# Fitting a minibinder to a GNAT family acetyltransferase

Our target was a GNAT family N-acetyltransferase, a kind of enzyme that transfers acetyl groups from acetyl-CoA. Its binding site spanned strand, loop and helix, with charged side chains beside a small hydrophobic patch.

Here is the target: MTDVFVRRVMRADAPDLIRANIDNRDYHAPWVNPFIDQGGFDSWFAGLVTGPDVGLLARHDFTGEIVGVFRFSQIVMGAFCSAYLGYYGMRAHARTGRMARALRLVLEYGFDELGLHRVEANIQPGNMASIALVRRAGFRREGFSPRYLKIDGAWRDHERWACLADDR

And here is the starting binder, of 86 residues: GLIEKLKEVKKASKSPEEAVRNESKIFLNFNFSPDELKEFVKIIEENMEENKGKRKAVDAAQYLKDAGEVFIEKIEEAERKRKGGQ

Computed backbone of the complex, before any changes:
Amino acid sequence: MTDVFVRRVMRADAPDLIRANIDNRDYHAPWVNPFIDQGGFDSWFAGLVTGPDVGLLARHDFTGEIVGVFRFSQIVMGAFCSAYLGYYGMRAHARTGRMARALRLVLEYGFDELGLHRVEANIQPGNMASIALVRRAGFRREGFSPRYLKIDGAWRDHERWACLADDR
Amino acid sequence: GLIEKLKEVKKASKSPEEAVRNESKIFLNFNFSPDELKEFVKIIEENMEENKGKRKAVDAAQYLKDAGEVFIEKIEEAERKRKGGQ
């Protein structure tokens, strides 16, 4: 039995998610900088529902608190059946195992509901918490991508981590 | 019509998430008028009442309702901008 649940992000999540992002700004830096106001939520949510990406929210069953936010992007079916996964968590649920349990539920969703075979996470090497999280959830490191993404004005190196449907 | 097609796709779906994916594809691949989208939203609201107590079905319906409302807002905003830009 798990103490978290995962579902698609809904418009009604806005007040809780905005508050959580405000309260976690220091925890998210420097790796992510999510929206902190209604305008930011509205733009982000409209982008999700009018496009092919899948946004998921994990909440703690007992308190209803947001544990983490997840997004499948670059979803390519056919011979690939693959996607990228991005995510961020909340400090109150760090080192509780909840984010890892949420990630495993997100992977089940991707494999079982979306029909994916492969999920990738591309992680900056210095983000040790993120690497530990995906390793715990069954991802394997496949390689290194020099200057992979432009973040804060510079092209940043990334490690490629992946989880296959058969490996979970 | 198109609303009938959405109902048939939902009826043929094996789970609430499969219904969301299938209905979302129709949503993304076809142009709806604001009036058609408002009718769709009303149908979704009825489904939520009928499925009260079925958490996954209610969540799926709520997501589709939210998506429909976002599309209405974007179409109506684009129309205001075209008229204001004349």

Every structure and outcome here was computed rather than measured, so real binding may differ.

At the outset, the binder's fourth helix lay across target R7, R8, M10 and R11 and the patch formed by F45, A46, V49 and T50. Its second helix reached target R8, Y109, E113 and L114.

## The aromatic contacts at target V49 and T50

With L28→I/Y63→F, the prediction was that the binder might well bind less avidly. Binder loop residue L28 had rested on target T50 and G51, whereas isoleucine found no steady contact. On helix 4, F63 still lay against target R8 and V49, but binder V20 lost R8, and binder R21 lost its hydrogen bond to the target's E113 backbone. Either mutation could have been responsible.

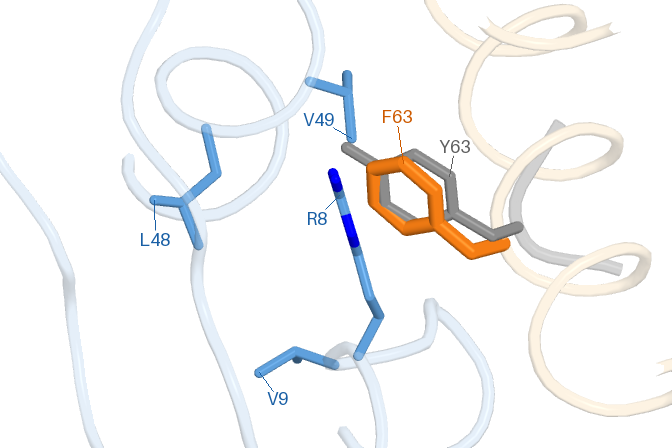
Y63→F, with the old side chain gray, the new one orange, and target residues including R8 and V49 blue. The close-ups each come from a single predicted structure, whose polar contacts are dashed; the text goes by what most predictions agree on, which may be fewer bonds.

Y63→Q/F71→T appeared severely detrimental to predicted binding. These helix 4 rings had covered target R8, V49 and T50, and the mutant could not be placed with confidence. Smaller polar side chains probably could not replace their broad surfaces.

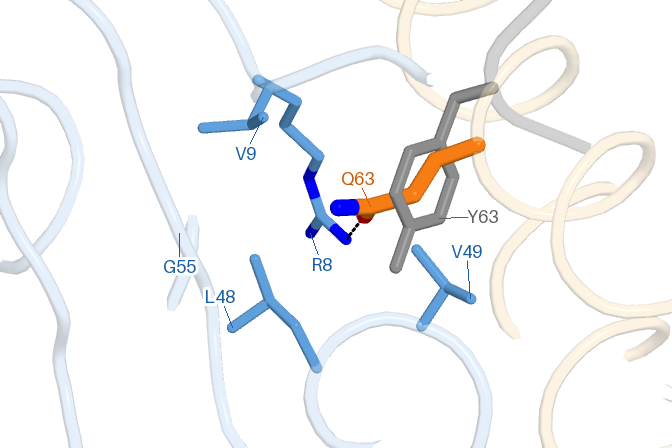
Y63→Q beside target R8, V9, L48 and V49.

## Around target R7, R8 and M10

Once V20→E/D59→V was introduced, the modelled interaction weakened sharply, leaving no reliable pose. Binder V20, on helix 2, had touched target R8, while D59, on helix 4, had met R7 and M10. Putting an acid near one arginine while removing an acid near another seemed a poor trade.

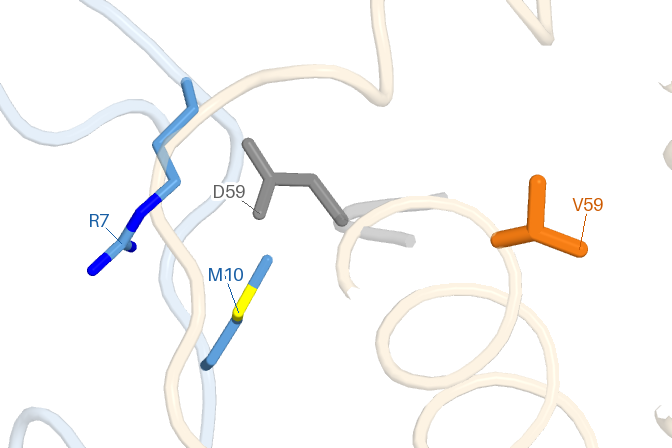
D59→V, laid onto the earlier pose, with target R7 and M10.

For E17→W/L28→S, the computed verdict was detrimental. On helix 2, E17 had formed a salt bridge with target R8 and a hydrogen bond to Y109; tryptophan touched both residues but made neither bond. Serine gave up the loop's contact with target T50 and G51, and binder V20 slipped off R8.

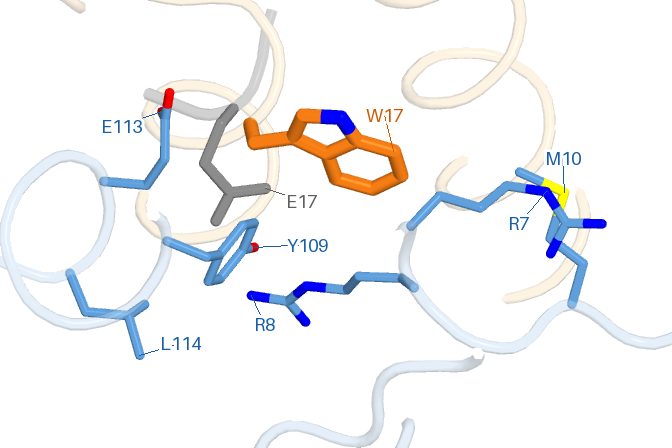
E17→W among target R8, Y109, E113 and L114.

E17→D/F71→L in the binder was expected to lower affinity. Aspartate kept both bonds to target R8 and Y109, but sat close to the like charge of target E113. Leucine only grazed target T50, where the ring had packed. Repulsion, thinner packing or both could explain why such conservative changes carried a cost.

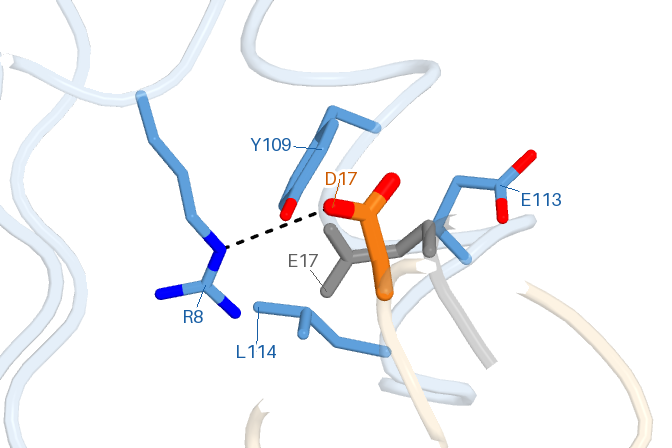
E17→D with target R8, Y109 and E113.

V20→Y/Q62→F was a large loss for predicted binding. Binder V20 had lain against target R8, and Q62, on helix 4, against M10. Two bulky rings may have crowded those spots, though without a dependable pose that remained a guess.

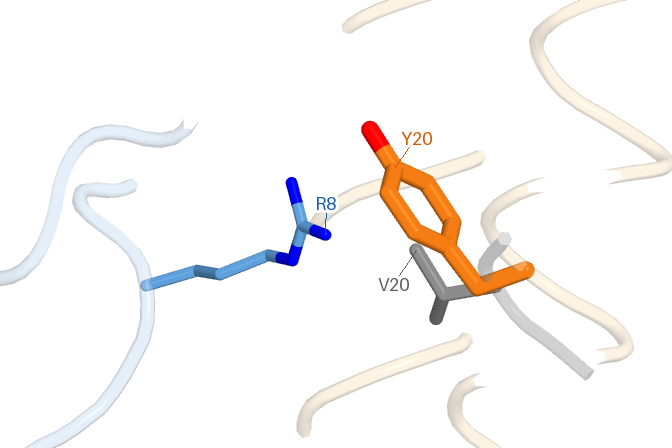
V20→Y next to target R8.

With S15→R/F71→H, the modelled binder seemed likely to hold the target less avidly. Loop residue S15 had brushed target E113, but arginine found no lasting partner there. Histidine kept contact with target T50, though with a more polar ring. Binder R55 gained a salt bridge to target D61, while binder E17 lost its own to R8.

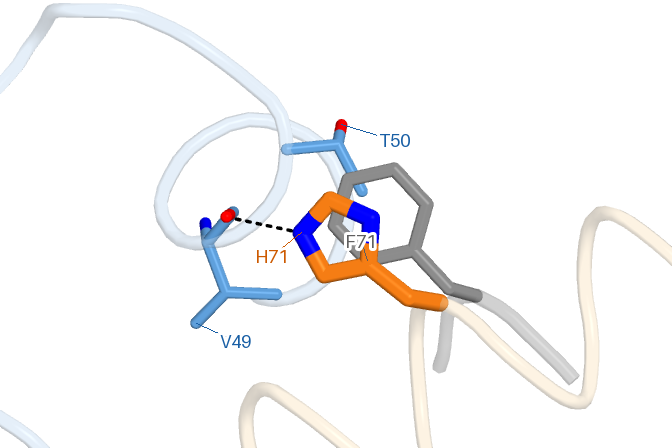
F71→H beside target V49 and T50.

D59→Y/A60→L, both on helix 4, appeared strongly detrimental in the prediction. Tyrosine kept target R7 and M10 and added F5, while position 60 still made no steady contact. Binder E17, however, lost its bonds to target R8 and Y109. Reaching another residue apparently did not compensate for those losses or the missing acid.

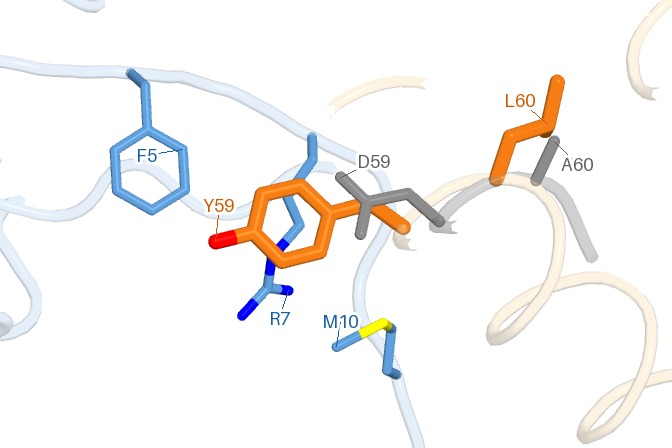
D59→Y/A60→L with target F5, R7 and M10.

Once E17→I/N22→K was introduced on helix 2, the predicted interaction weakened. Isoleucine could not bond to target R8 or Y109 and merely skimmed E113. Position 22 had no stable target contact before or after, making the lost glutamate the likelier cause.

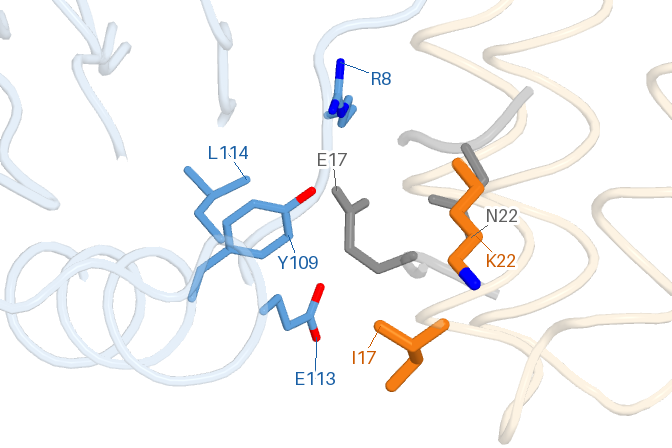
E17→I/N22→K with target R8, Y109 and E113.

For V20→D/D59→V, the computed verdict was heavily detrimental. The original side chains had met target R8, R7 and M10, and the mutant had no trustworthy placement. This echoed V20→E/D59→V, but since both carried V59, the effect of an acid at 20 could not be separated out.

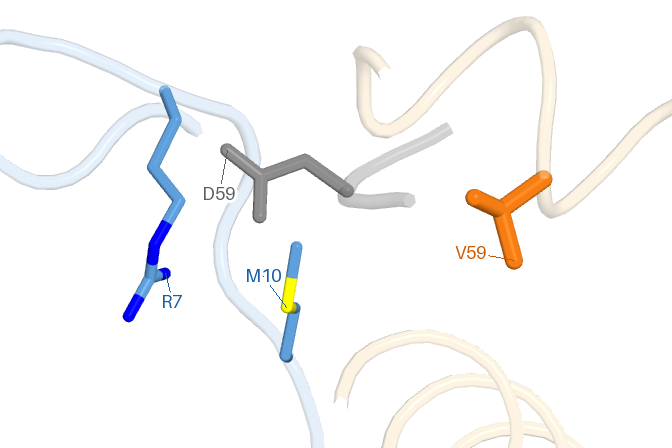
D59→V near target R7 and M10, with the mutant superimposed on the earlier pose.

L28→A/D59→L was expected to lower affinity greatly. Alanine let go of target T50 and G51. Leucine at 59, like tyrosine, added target F5 while binder E17 lost its bonds to R8 and Y109. Every mutant replacing D59 fared badly, suggesting that an acid suited the neighborhood of target R7, although each carried a second mutation.

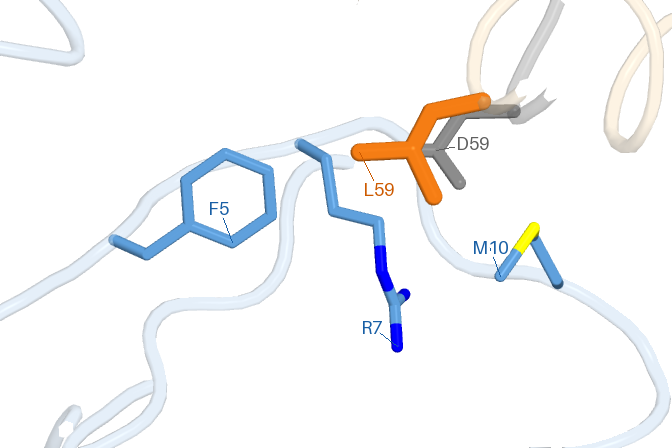
D59→L against target F5, R7 and M10.

## Helix 4 and its surroundings

E23→Y/K56→E was a gain for predicted binding, and it replaced the starting design as the current lead. Neither position 23, on helix 2, nor 56, on helix 4, made steady target contact before or after, so the contacts did not explain the improvement.

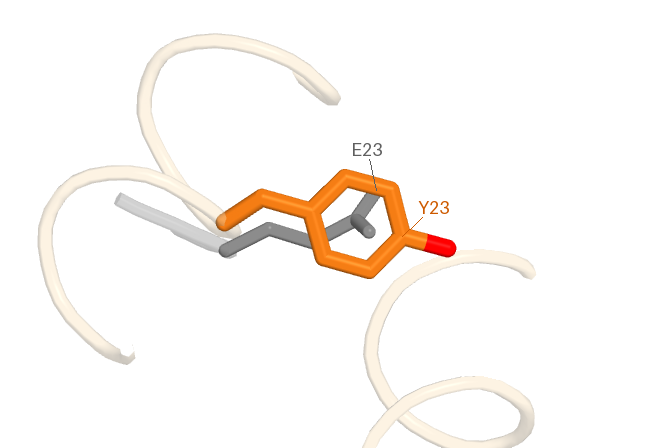
E23→Y, with no target residue near enough to be drawn.

With D66→E/F71→M added to that lead, the binder was predicted to bind far less avidly. On helix 4, the longer acid kept the hydrogen bond to the target's R11 backbone but traded F45 for M10. Methionine touched only target T50, where the lead's F71 covered V49 too. Binder K74 also lost T50, and a new hydrogen bond from binder Y63 to target R8 seemingly could not offset the reduced packing.

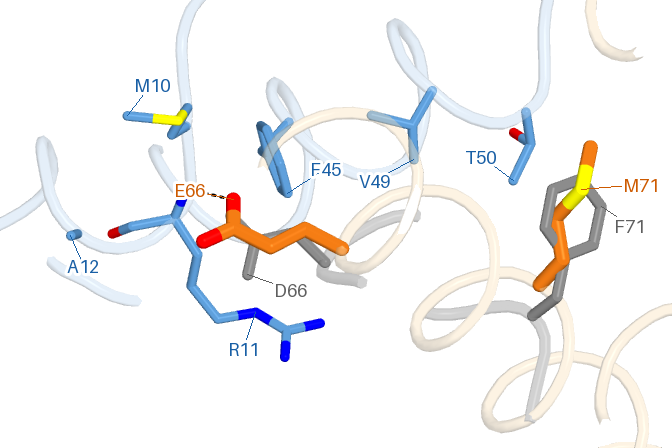
D66→E/F71→M with target M10, R11, F45, V49 and T50.

L6→M/A60→R appeared beneficial to modelled binding, and both mutations joined the current lead. Position 6, on helix 1, had no steady target contact either way, but R60 reached target E113 with a salt bridge that alanine could not make. Binder D59 gained a salt bridge to target R7, Y63 a hydrogen bond to R8, and F30 a contact with T50, while E17 released R8 and Y109. The new charge pair plausibly drove this exchange, though R60 was never tested alone.

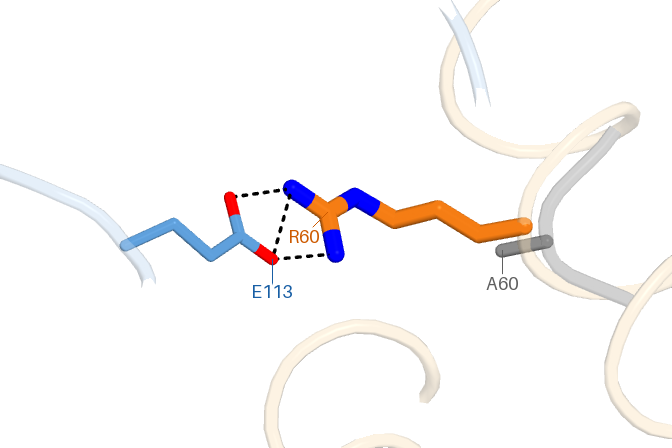
A60→R with target E113.

Once Y63→D/F71→Y was introduced, the computed interaction weakened drastically, and the binder adopted a different pose. Aspartate lost the tyrosine's hold on target R8 and lay against F45 and V49, while residue 71 moved from target V49 and T50 to A46. The original rings may have helped set the helix's position.

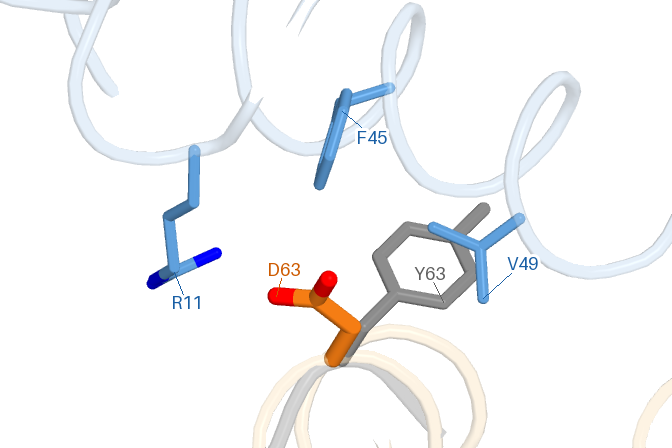
Y63→D with target R11, F45 and V49, the old binder laid onto the new pose.

## Near target E113 and D61

For P16→L/R60→A, the predicted verdict was strongly detrimental. Position 16, on helix 2, made no steady target contact in either form. Alanine removed the bridge to target E113, and binder E17 regained R8 and Y109. Also lost were the lead's bridges from R55 to target D61 and from D59 to R7, and its F30 contact with T50. This supported a role for R60, although replacing a proline could have mattered too.

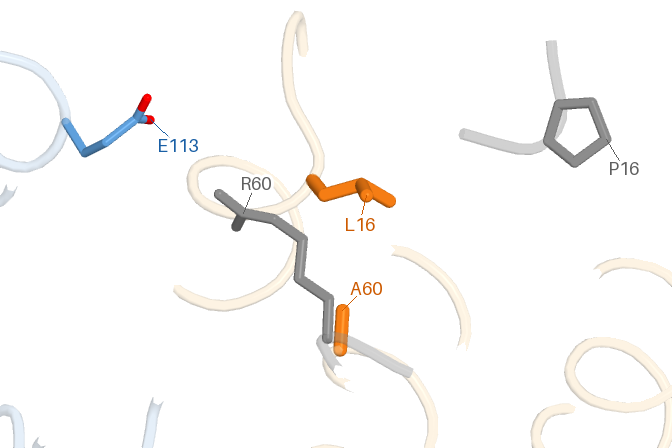
P16→L/R60→A with target E113.

F30→A/R55→E was expected to lower affinity sharply. Alanine removed the loop's ring from target T50. On helix 4, R55 had leaned on target F5 and paired with D61; glutamate did neither, and D61 may have repelled it. The pose shifted, with binder Y63 picking up target M10 and F71 losing V49.

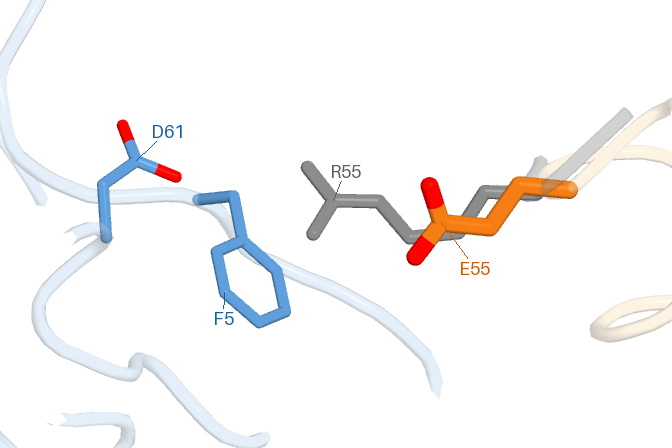
R55→E with target F5 and D61.

## The whole interface

The best design carried L6→M/E23→Y/K56→E/A60→R. Its predicted binding was far better than the starting design's, and its interface was modelled with confidence.

Here is its sequence: GLIEKMKEVKKASKSPEEAVRNYSKIFLNFNFSPDELKEFVKIIEENMEENKGKREAVDRAQYLKDAGEVFIEKIEEAERKRKGGQ

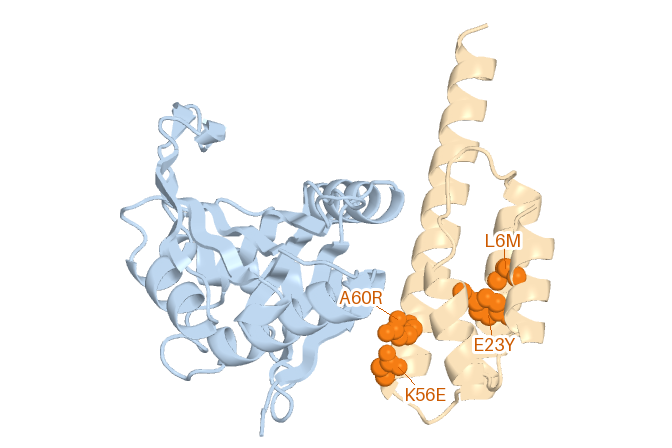
The final complex, with the target pale blue, the binder pale orange and the side chains changed from the start as orange spheres.

So what did this target want? The predictions favored an interface carried by helix 4, with a hydrophobic center. Binder Y63 lay on target V49 and hydrogen-bonded to R8, V70 covered F45, A46 and V49, and F71 covered V49 and T50, joined at T50 by the loop's F30. Binder Q62 rested on target M10, and the short acid D66 bonded to the R11 backbone while touching F45.

Around that center, they favored complementary charges: arginines at binder 55 and 60 for target D61 and E113, and acids at 59 and 73 for target R7 and R11. The bonds made by binder E17 seemed dispensable once M6 and R60 were present.

Because mutations came in pairs, the cautions about single positions remain inferences. The predictions went against designs that replaced the rings at 63 or 71, put a hydrophobic residue at 59, placed an acid or a ring at 20, lengthened the acid at 66, trimmed the loop side chains near target T50, or removed the positive charge at 55 or 60.